The target is bacterial 7,8-dihydroneopterin aldolase.

Target sequence: MTTDRILLADMVFQARHGVHAHEKTTDQRFEVDTELFLDLQPAGLEDDLARTLDYGRVYETVRTIVESTTFNLIEALAEAISHELLSDFPALEEVVVRVRKPQVQLGGPLAHAGVEIRRRRSGRPEIRG

Starting binder sequence: LDALLASIAERLRRDGVSEMRPAFQELDAALRRAGVSRDEYLRYLSQFNRIVREARREERERQQ

This is the structural model for those sequences.
């Protein structure tokens, strides 16, 4: 497992995720970070675009999910983003996805609610049960 | 569900990406009604997301 990563940080979208009915029909600000773990040495040594990920394609993958779906939970949104990134970019070993909801209303002031998840390509069960 | 995804693809090509949220809601409702596993849900969602990305790309190309 490499510690090298590509970082797309503070991607901002207008979208409709939340449990309340008005959240499903009215846009809110959502902020997304992605950390994309893969060995970056080949691209760096060769200065070769073909040996790294297309950052524009990554951005569009995230944007499409955030803008096209309407989940109740940002946990579900984060899960969907992580699954799509691992599916679309076979070279990835692991992703970290953060989703923030700065306009959340919880009854008092806060900067945002958010989730952070980490998912690896390996899904093999390691134990009998 | 495959027929629904095909219908969604045609709808987005014909009527534009503005239909993406209504189309997602139809897919999500159908998947919940069918009781698919979480892995199956994510696979169908990935197909949906590819359809939306392709529709967006085609719209950009027409505007060039």
């Amino acid at each position: 497992m490499t510690t090298d990563r590509i970082l797309l940080a503070d991607m901002v979208f207008q979208a409709r995720h939340g449990v309340h009915a008005h959240e499903k029909t009215t846009d809110q600000r959502f902020e997304v970070d992605t950390e994309l773990f893969l060995d970056l040495q080949p691209a760096g040594l060769e200065d070769d675009l073909a040996r790294t990920l297309d950052y524009g394609r990554v951005y569009e993958t995230v944007r499409t999910i955030v803008e096209s779906t309407t989940f109740n939970l940002i946990e579900a949104l984060a899960e969907a983003i992580s699954h799509e990134l691992l599916s679309d970019f076979p070279a990835l070993e692991e992703v970290v996805v953060r989703v923030r909801k700065p306009q959340v209303q919880l009854g008092g002031p806060l900067a945002h609610a958010g989730v952070e998840i980490r998912r690896r390509r390996s899904g093999r069960p390691e134990i009998r049960g | 569900l495959d027929a629904l995804l095909a219908s969604i693809a045609e709808r987005l090509r014909r009527d534009g990406v503005s239909e993406m949220r209504p189309a997602f809601q139809e897919l999500d409702a159908a998947l919940r009604r069918a009781g698919v596993s979480r892995d199956e849900y994510l696979r169908y969602l990935s197909q949906f997301n590819r359809i939306v990305r392709e529709a967006r790309r085609e719209e950009r190309e027409r505007q060039q």

All structures and binding effects described here are computed, not measured.

Introduced into the binder, S46K gives a predicted affinity that is severely compromised. S46, on the binder's third helix, forms a hydrogen bond with target E84. Lysine might seem a natural partner for that glutamate, but this candidate cannot be placed on the target with confidence, so there are no new contacts to explain the loss. The serine stays.

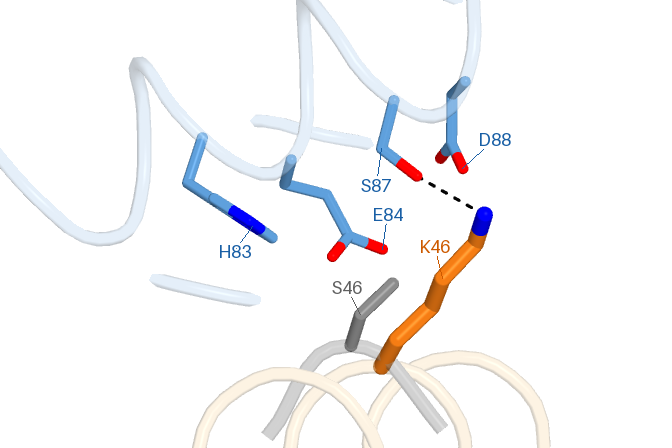
S46K near target H83, E84, S87 and D88, with the old side chain in gray, the new one in orange and target residues in blue. Dashes in these pictures mark polar contacts in a single prediction; the discussion ignores those that don't recur across predictions.

As long as V52N is included, the binder is expected to underperform the best design so far, which is still the starting sequence. V52, on helix 3, rests against target T64 and S68. Asparagine trades that packing for a hydrogen bond to S68, and binder M20 loses touch with target E67. The polar bond probably does not repay the lost packing, and valine is kept.

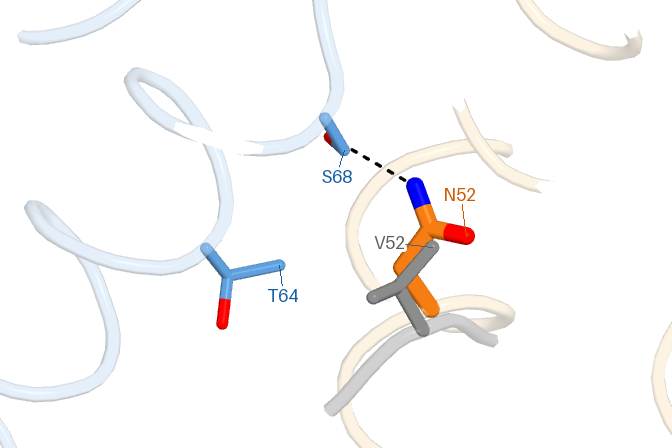
V52N beside target T64 and S68.

The affinity prediction for F24L is a steep decline from the best design so far. F24, on binder helix 2, lies against the target loop of T69, T70 and F71. With leucine there is no reliable bound model. A shorter, branched side chain may be unable to cover the loop as the flat ring does, and the replacement is dropped.

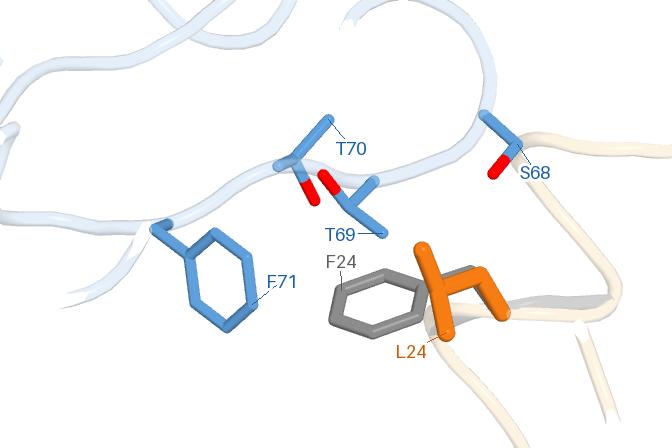
F24L laid onto the earlier design's pose, with target S68, T69, T70 and F71.

If L45M is engineered into this binder, the target is predicted to find it a looser partner. L45, on helix 3, only grazes target T69, F71 and A80, and methionine finds no lasting contact. A salt bridge appears between binder R50 and target E84. These changes do not readily explain the decline, and leucine remains.

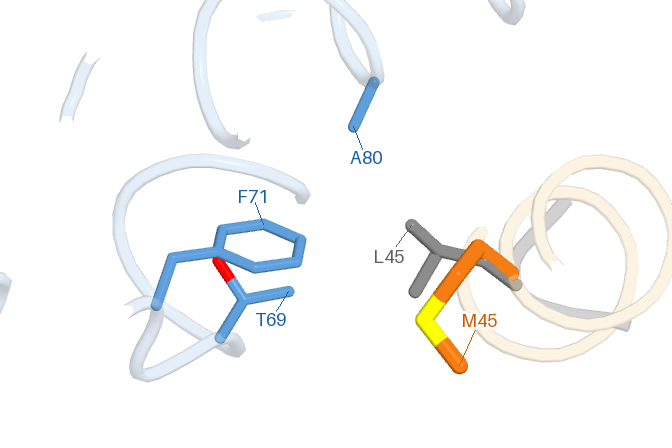
L45M with target T69, F71 and A80.

Placed in the binder, R56Y leaves the computed affinity about the same. R56, on helix 3, forms a salt bridge with target E67 but sits near the positive charge of target R63. Tyrosine lies against R63 and hydrogen-bonds to E67. The new contacts and the relief from repulsion plausibly offset the lost salt bridge. With no clear gain, arginine is retained.

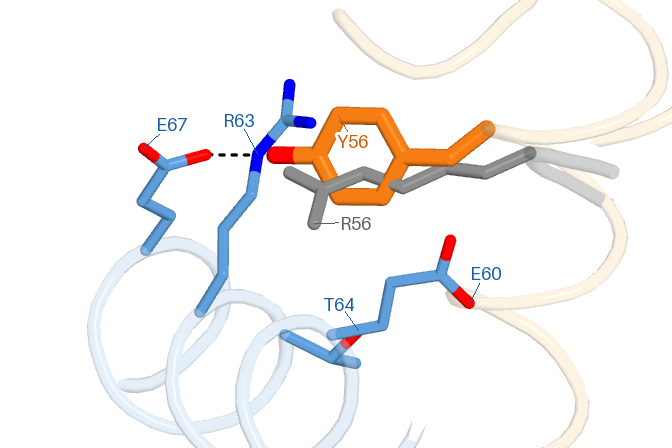
R56Y among target E60, R63, T64 and E67.

With F24M included, the binder is expected to track the best design so far closely. Methionine touches target S68 and T69, where the ring covers T69, T70 and F71. Binder M20, L42 and L45 pick up target T64, A80 and T69, respectively. Meanwhile binder V52 leaves target S68, and binder R53 loses both target T64 and its salt bridge to target E84. The gains and losses appear to cancel, perhaps because flexible methionine adapts where leucine cannot. F24 stays.

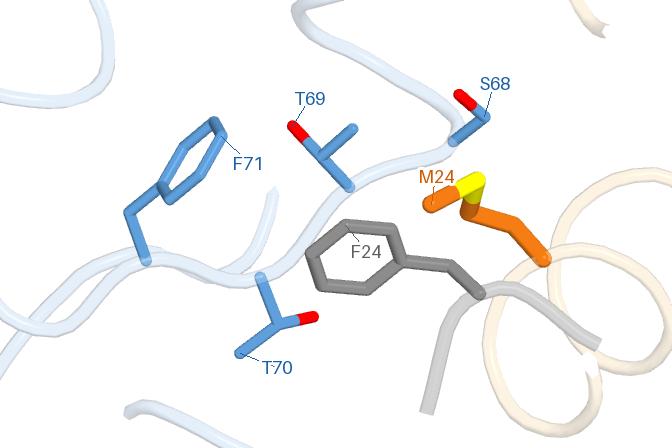
F24M beside target S68, T69, T70 and F71.

For Y41I, the modelled affinity shows a decline from the best design so far. Y41, on binder helix 3, leans on target F71, whereas isoleucine holds no stable contact. Binder L45 now meets F71 and binder R50 pairs with target E84, while binder R53 loses target T64. The contact between aromatic rings seems worth more than these adjustments, and tyrosine is kept.

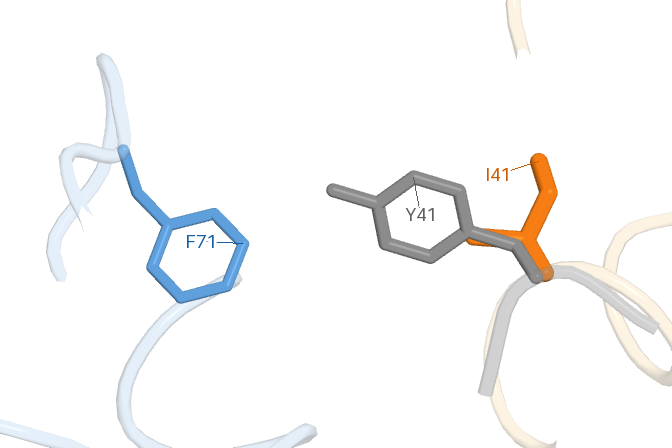
Y41I next to target F71.

If R21I is built in, the target is predicted to find the binder a far looser partner. R21, on helix 2, forms a salt bridge with target D27, hydrogen-bonds to the backbone of target E67, and lies against target S68 and R16, despite the latter's like charge. The isoleucine candidate has no trustworthy bound arrangement. Its side chain can supply neither polar interaction, which is the likely cause, and it is set aside.

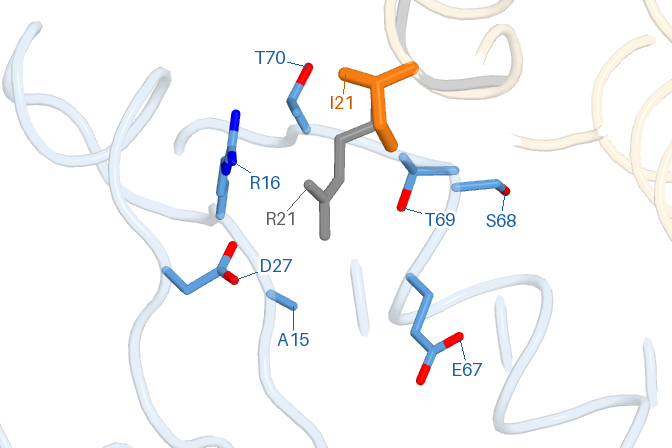
R21I laid onto the earlier design's pose, with target residues including R16, D27, E67 and S68.

Introducing Y41M compromises the predicted affinity. Like isoleucine, methionine fails to keep the tyrosine's contact with target F71, and binder R60 also comes close to the like charge of target R63. Since neither a branched nor a flexible nonpolar side chain substitutes, the ring's shape and reach probably matter. Binder Y41 again stays.

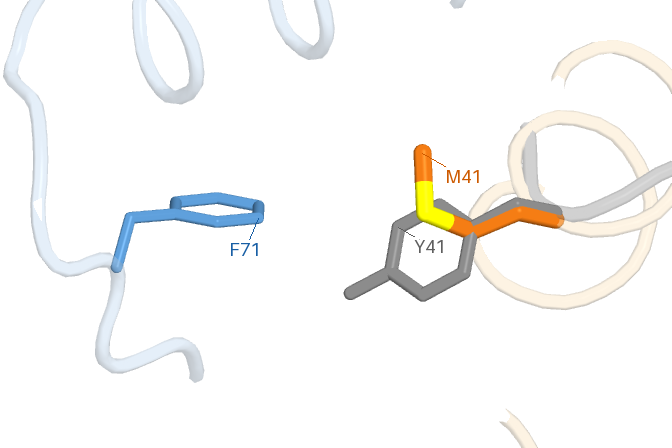
Y41M next to target F71.

As long as it carries M20L, the binder is expected to fall far short of the best design so far. M20, on helix 2, lies across target E67 and S68, and the leucine candidate cannot be positioned with any certainty. Although the residues are similar in size, this spot may need a slender, unbranched chain. Methionine is retained.

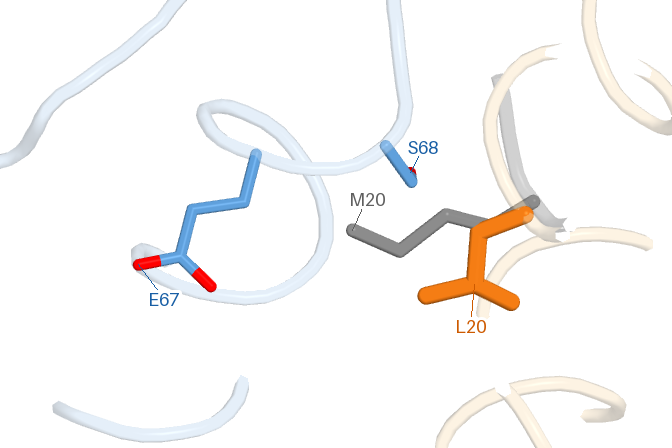
M20L beside target E67 and S68.

The affinity prediction for N49L is a large improvement over the best design so far. N49, on binder helix 3, touches target I65. Leucine keeps that contact and extends to target T64 and E84, while binder Q25 gains a hydrogen bond to target T70. A nonpolar side chain probably suits I65 and the carbon-rich parts of its neighbours better than an amide, which is costly to remove from water. N49L is carried forward.

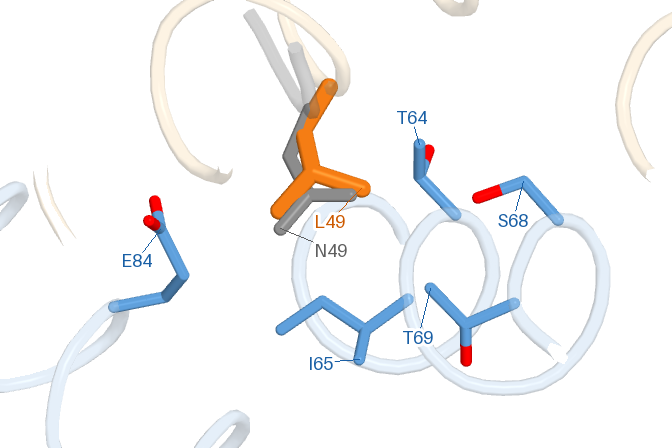
N49L among target T64, I65, S68, T69 and E84.

If S46F is added to the N49L binder, the target is predicted to find it a looser partner. Phenylalanine rests on target E84 and S87 but cannot make the serine's hydrogen bond to E84. Covering this polar patch with a bulky ring appears to be a poor exchange, so binder S46 remains.

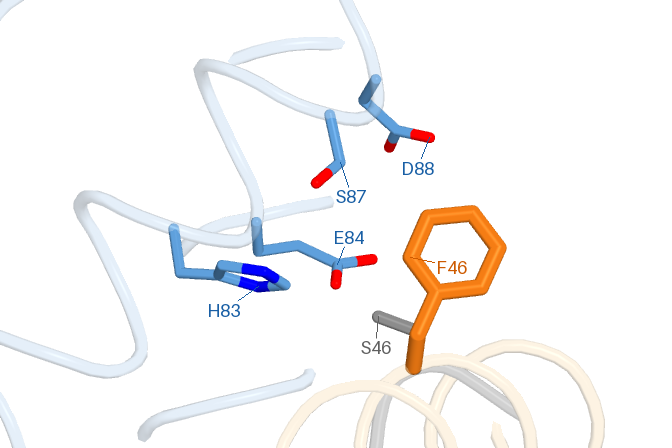
S46F near target H83, E84, S87 and D88.

Introduced into the binder, L49Y improves the computed affinity. Tyrosine keeps the leucine's contacts with target I65 and E84 but, in this model, not the one with T64. The contacts alone therefore do not explain the gain, although a broad ring may fill the space more fully. The Y49 candidate becomes the best design so far.

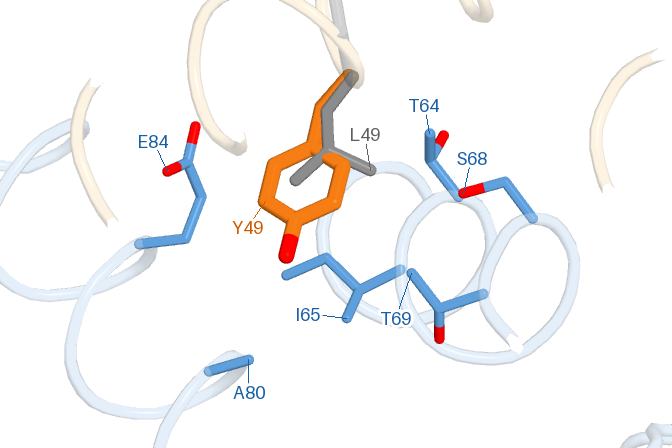
L49Y among target T64, I65, S68, T69, A80 and E84.

With R56N included, the binder is expected to underperform the best design so far. Asparagine gives up the salt bridge to target E67 and makes no persistent contact of its own. Neither relief from the charge of target R63 nor a new salt bridge from binder R38 to target E79 makes up for it. Given that tyrosine is tolerated here, reaching E67 seems more important than carrying a charge. Binder R56 is kept.

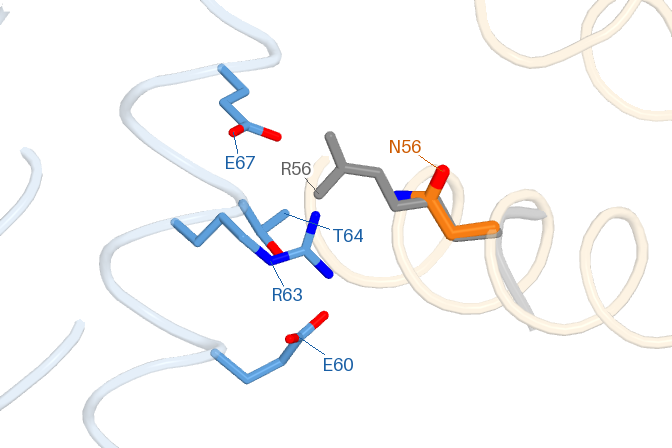
R56N among target E60, R63, T64 and E67.

For Y49V, the modelled affinity marks a decline from the best design so far. Valine touches target I65 and E84, as tyrosine does, and adds T64. Binder R53 also gains a hydrogen bond to target T61 and a salt bridge to target D88. These additions do not account for a loss; the small valine may simply bury less surface. Tyrosine stays.

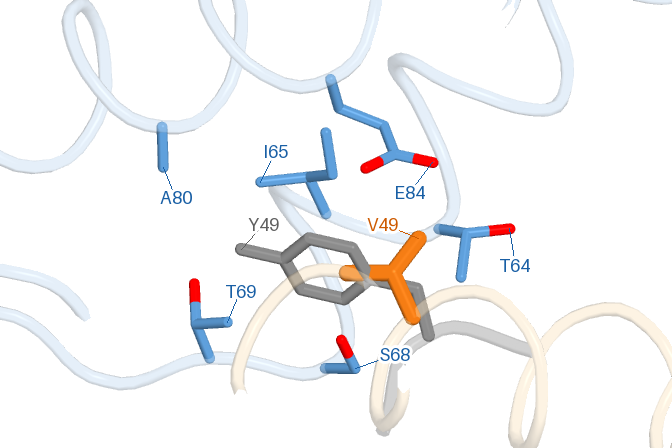
Y49V among target T64, I65, S68, T69, A80 and E84.

If L42Y is engineered into this binder, the target is predicted to find it a tighter partner. L42, on helix 3, contacts target H83. Tyrosine spans both H83 and A80, and binder R56 now also lies against its salt-bridge partner, target E67. The larger ring probably covers this stretch of target helix better and offers the histidine an aromatic neighbour. L42Y is carried forward alongside Y49.

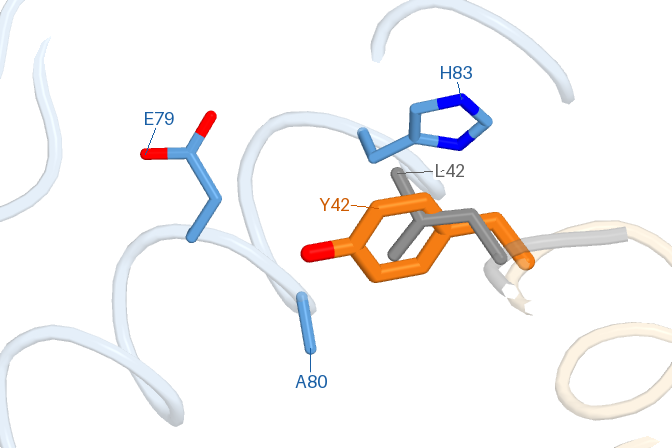
L42Y beside target E79, A80 and H83.

Placed in the binder, F48S gives a compromised predicted affinity. F48, on helix 3, sits against target S68, whereas the much shorter serine has no stable hold on the target. Binder R56 also loses its packing against target E67. The ring may both cover S68 and steady the surrounding interface, and it is retained.

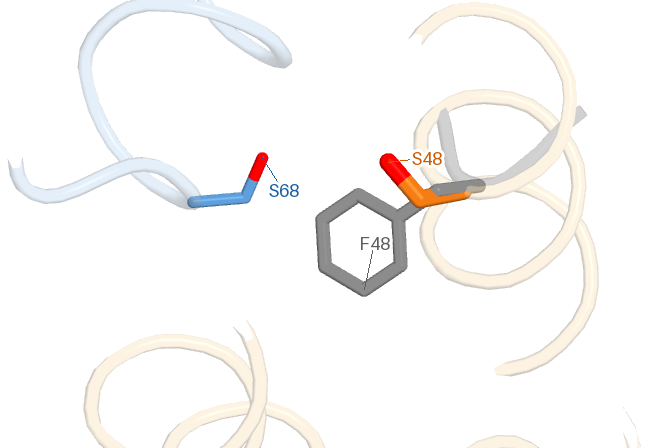
F48S next to target S68.

As long as Y49M is included, the binder is expected to trail the best design so far. In that design, which now carries Y42, binder Y49 touches target T64, I65 and E84. Methionine keeps T64 and I65 but loses E84. That loss cannot be the whole story at this position, since valine touches E84 and also trails tyrosine. The ring's size and shape are a more consistent explanation, and Y49 stays.

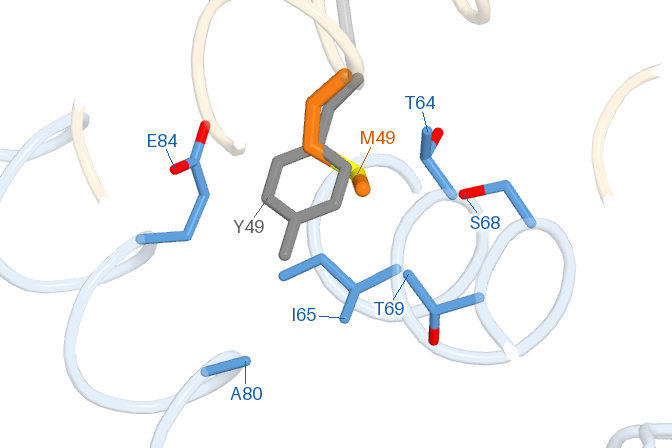
Y49M among target T64, I65, S68, T69, A80 and E84.

The best design overall is the starting binder with L42Y+N49Y, position 49 having passed through leucine. Its interface is modelled with confidence, and it is predicted to bind far better than the start.

Final binder sequence: LDALLASIAERLRRDGVSEMRPAFQELDAALRRAGVSRDEYYRYLSQFYRIVREARREERERQQ

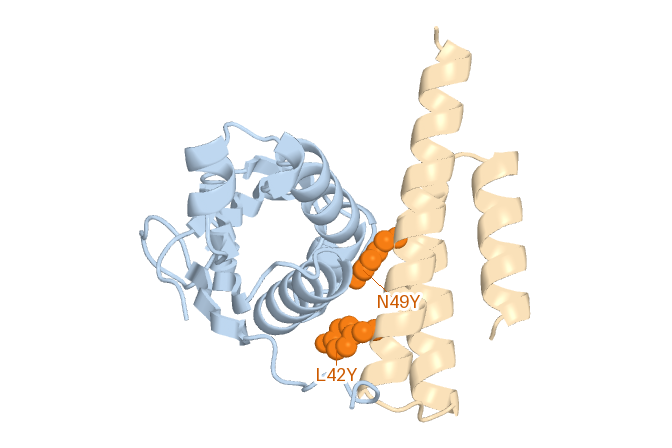
The final complex, with the target in pale blue, the binder in pale orange and the side chains of L42Y+N49Y as orange spheres.

The predictions favor a binder whose third helix lays aromatic side chains on the target's helices. Tyrosine at binder position 49 covers target T64, I65 and E84. Leucine there is a large advance on asparagine, and tyrosine does better than leucine, valine or methionine. Tyrosine is also preferred to leucine at position 42, against target A80 and H83. Along the same helix, the models favor keeping Y41 against target F71, F48 and V52 around target S68, and the small S46 hydrogen-bonded to target E84. Position 56 appears to need enough length and polarity to engage target E67, which either arginine or tyrosine provides.

On binder helix 2, the predictions favor unbranched M20 against target E67 and S68, R21 linking target D27 to the backbone of E67, and phenylalanine or methionine at position 24 by the target's T69 loop.

The binder replacements most worth avoiding are M20L, R21I, F24L and S46K, each of which brings a large predicted loss. The models also disfavor a bulky ring at 46, methionine at 45, isoleucine or methionine at 41, and short polar side chains at 48, 52 and 56.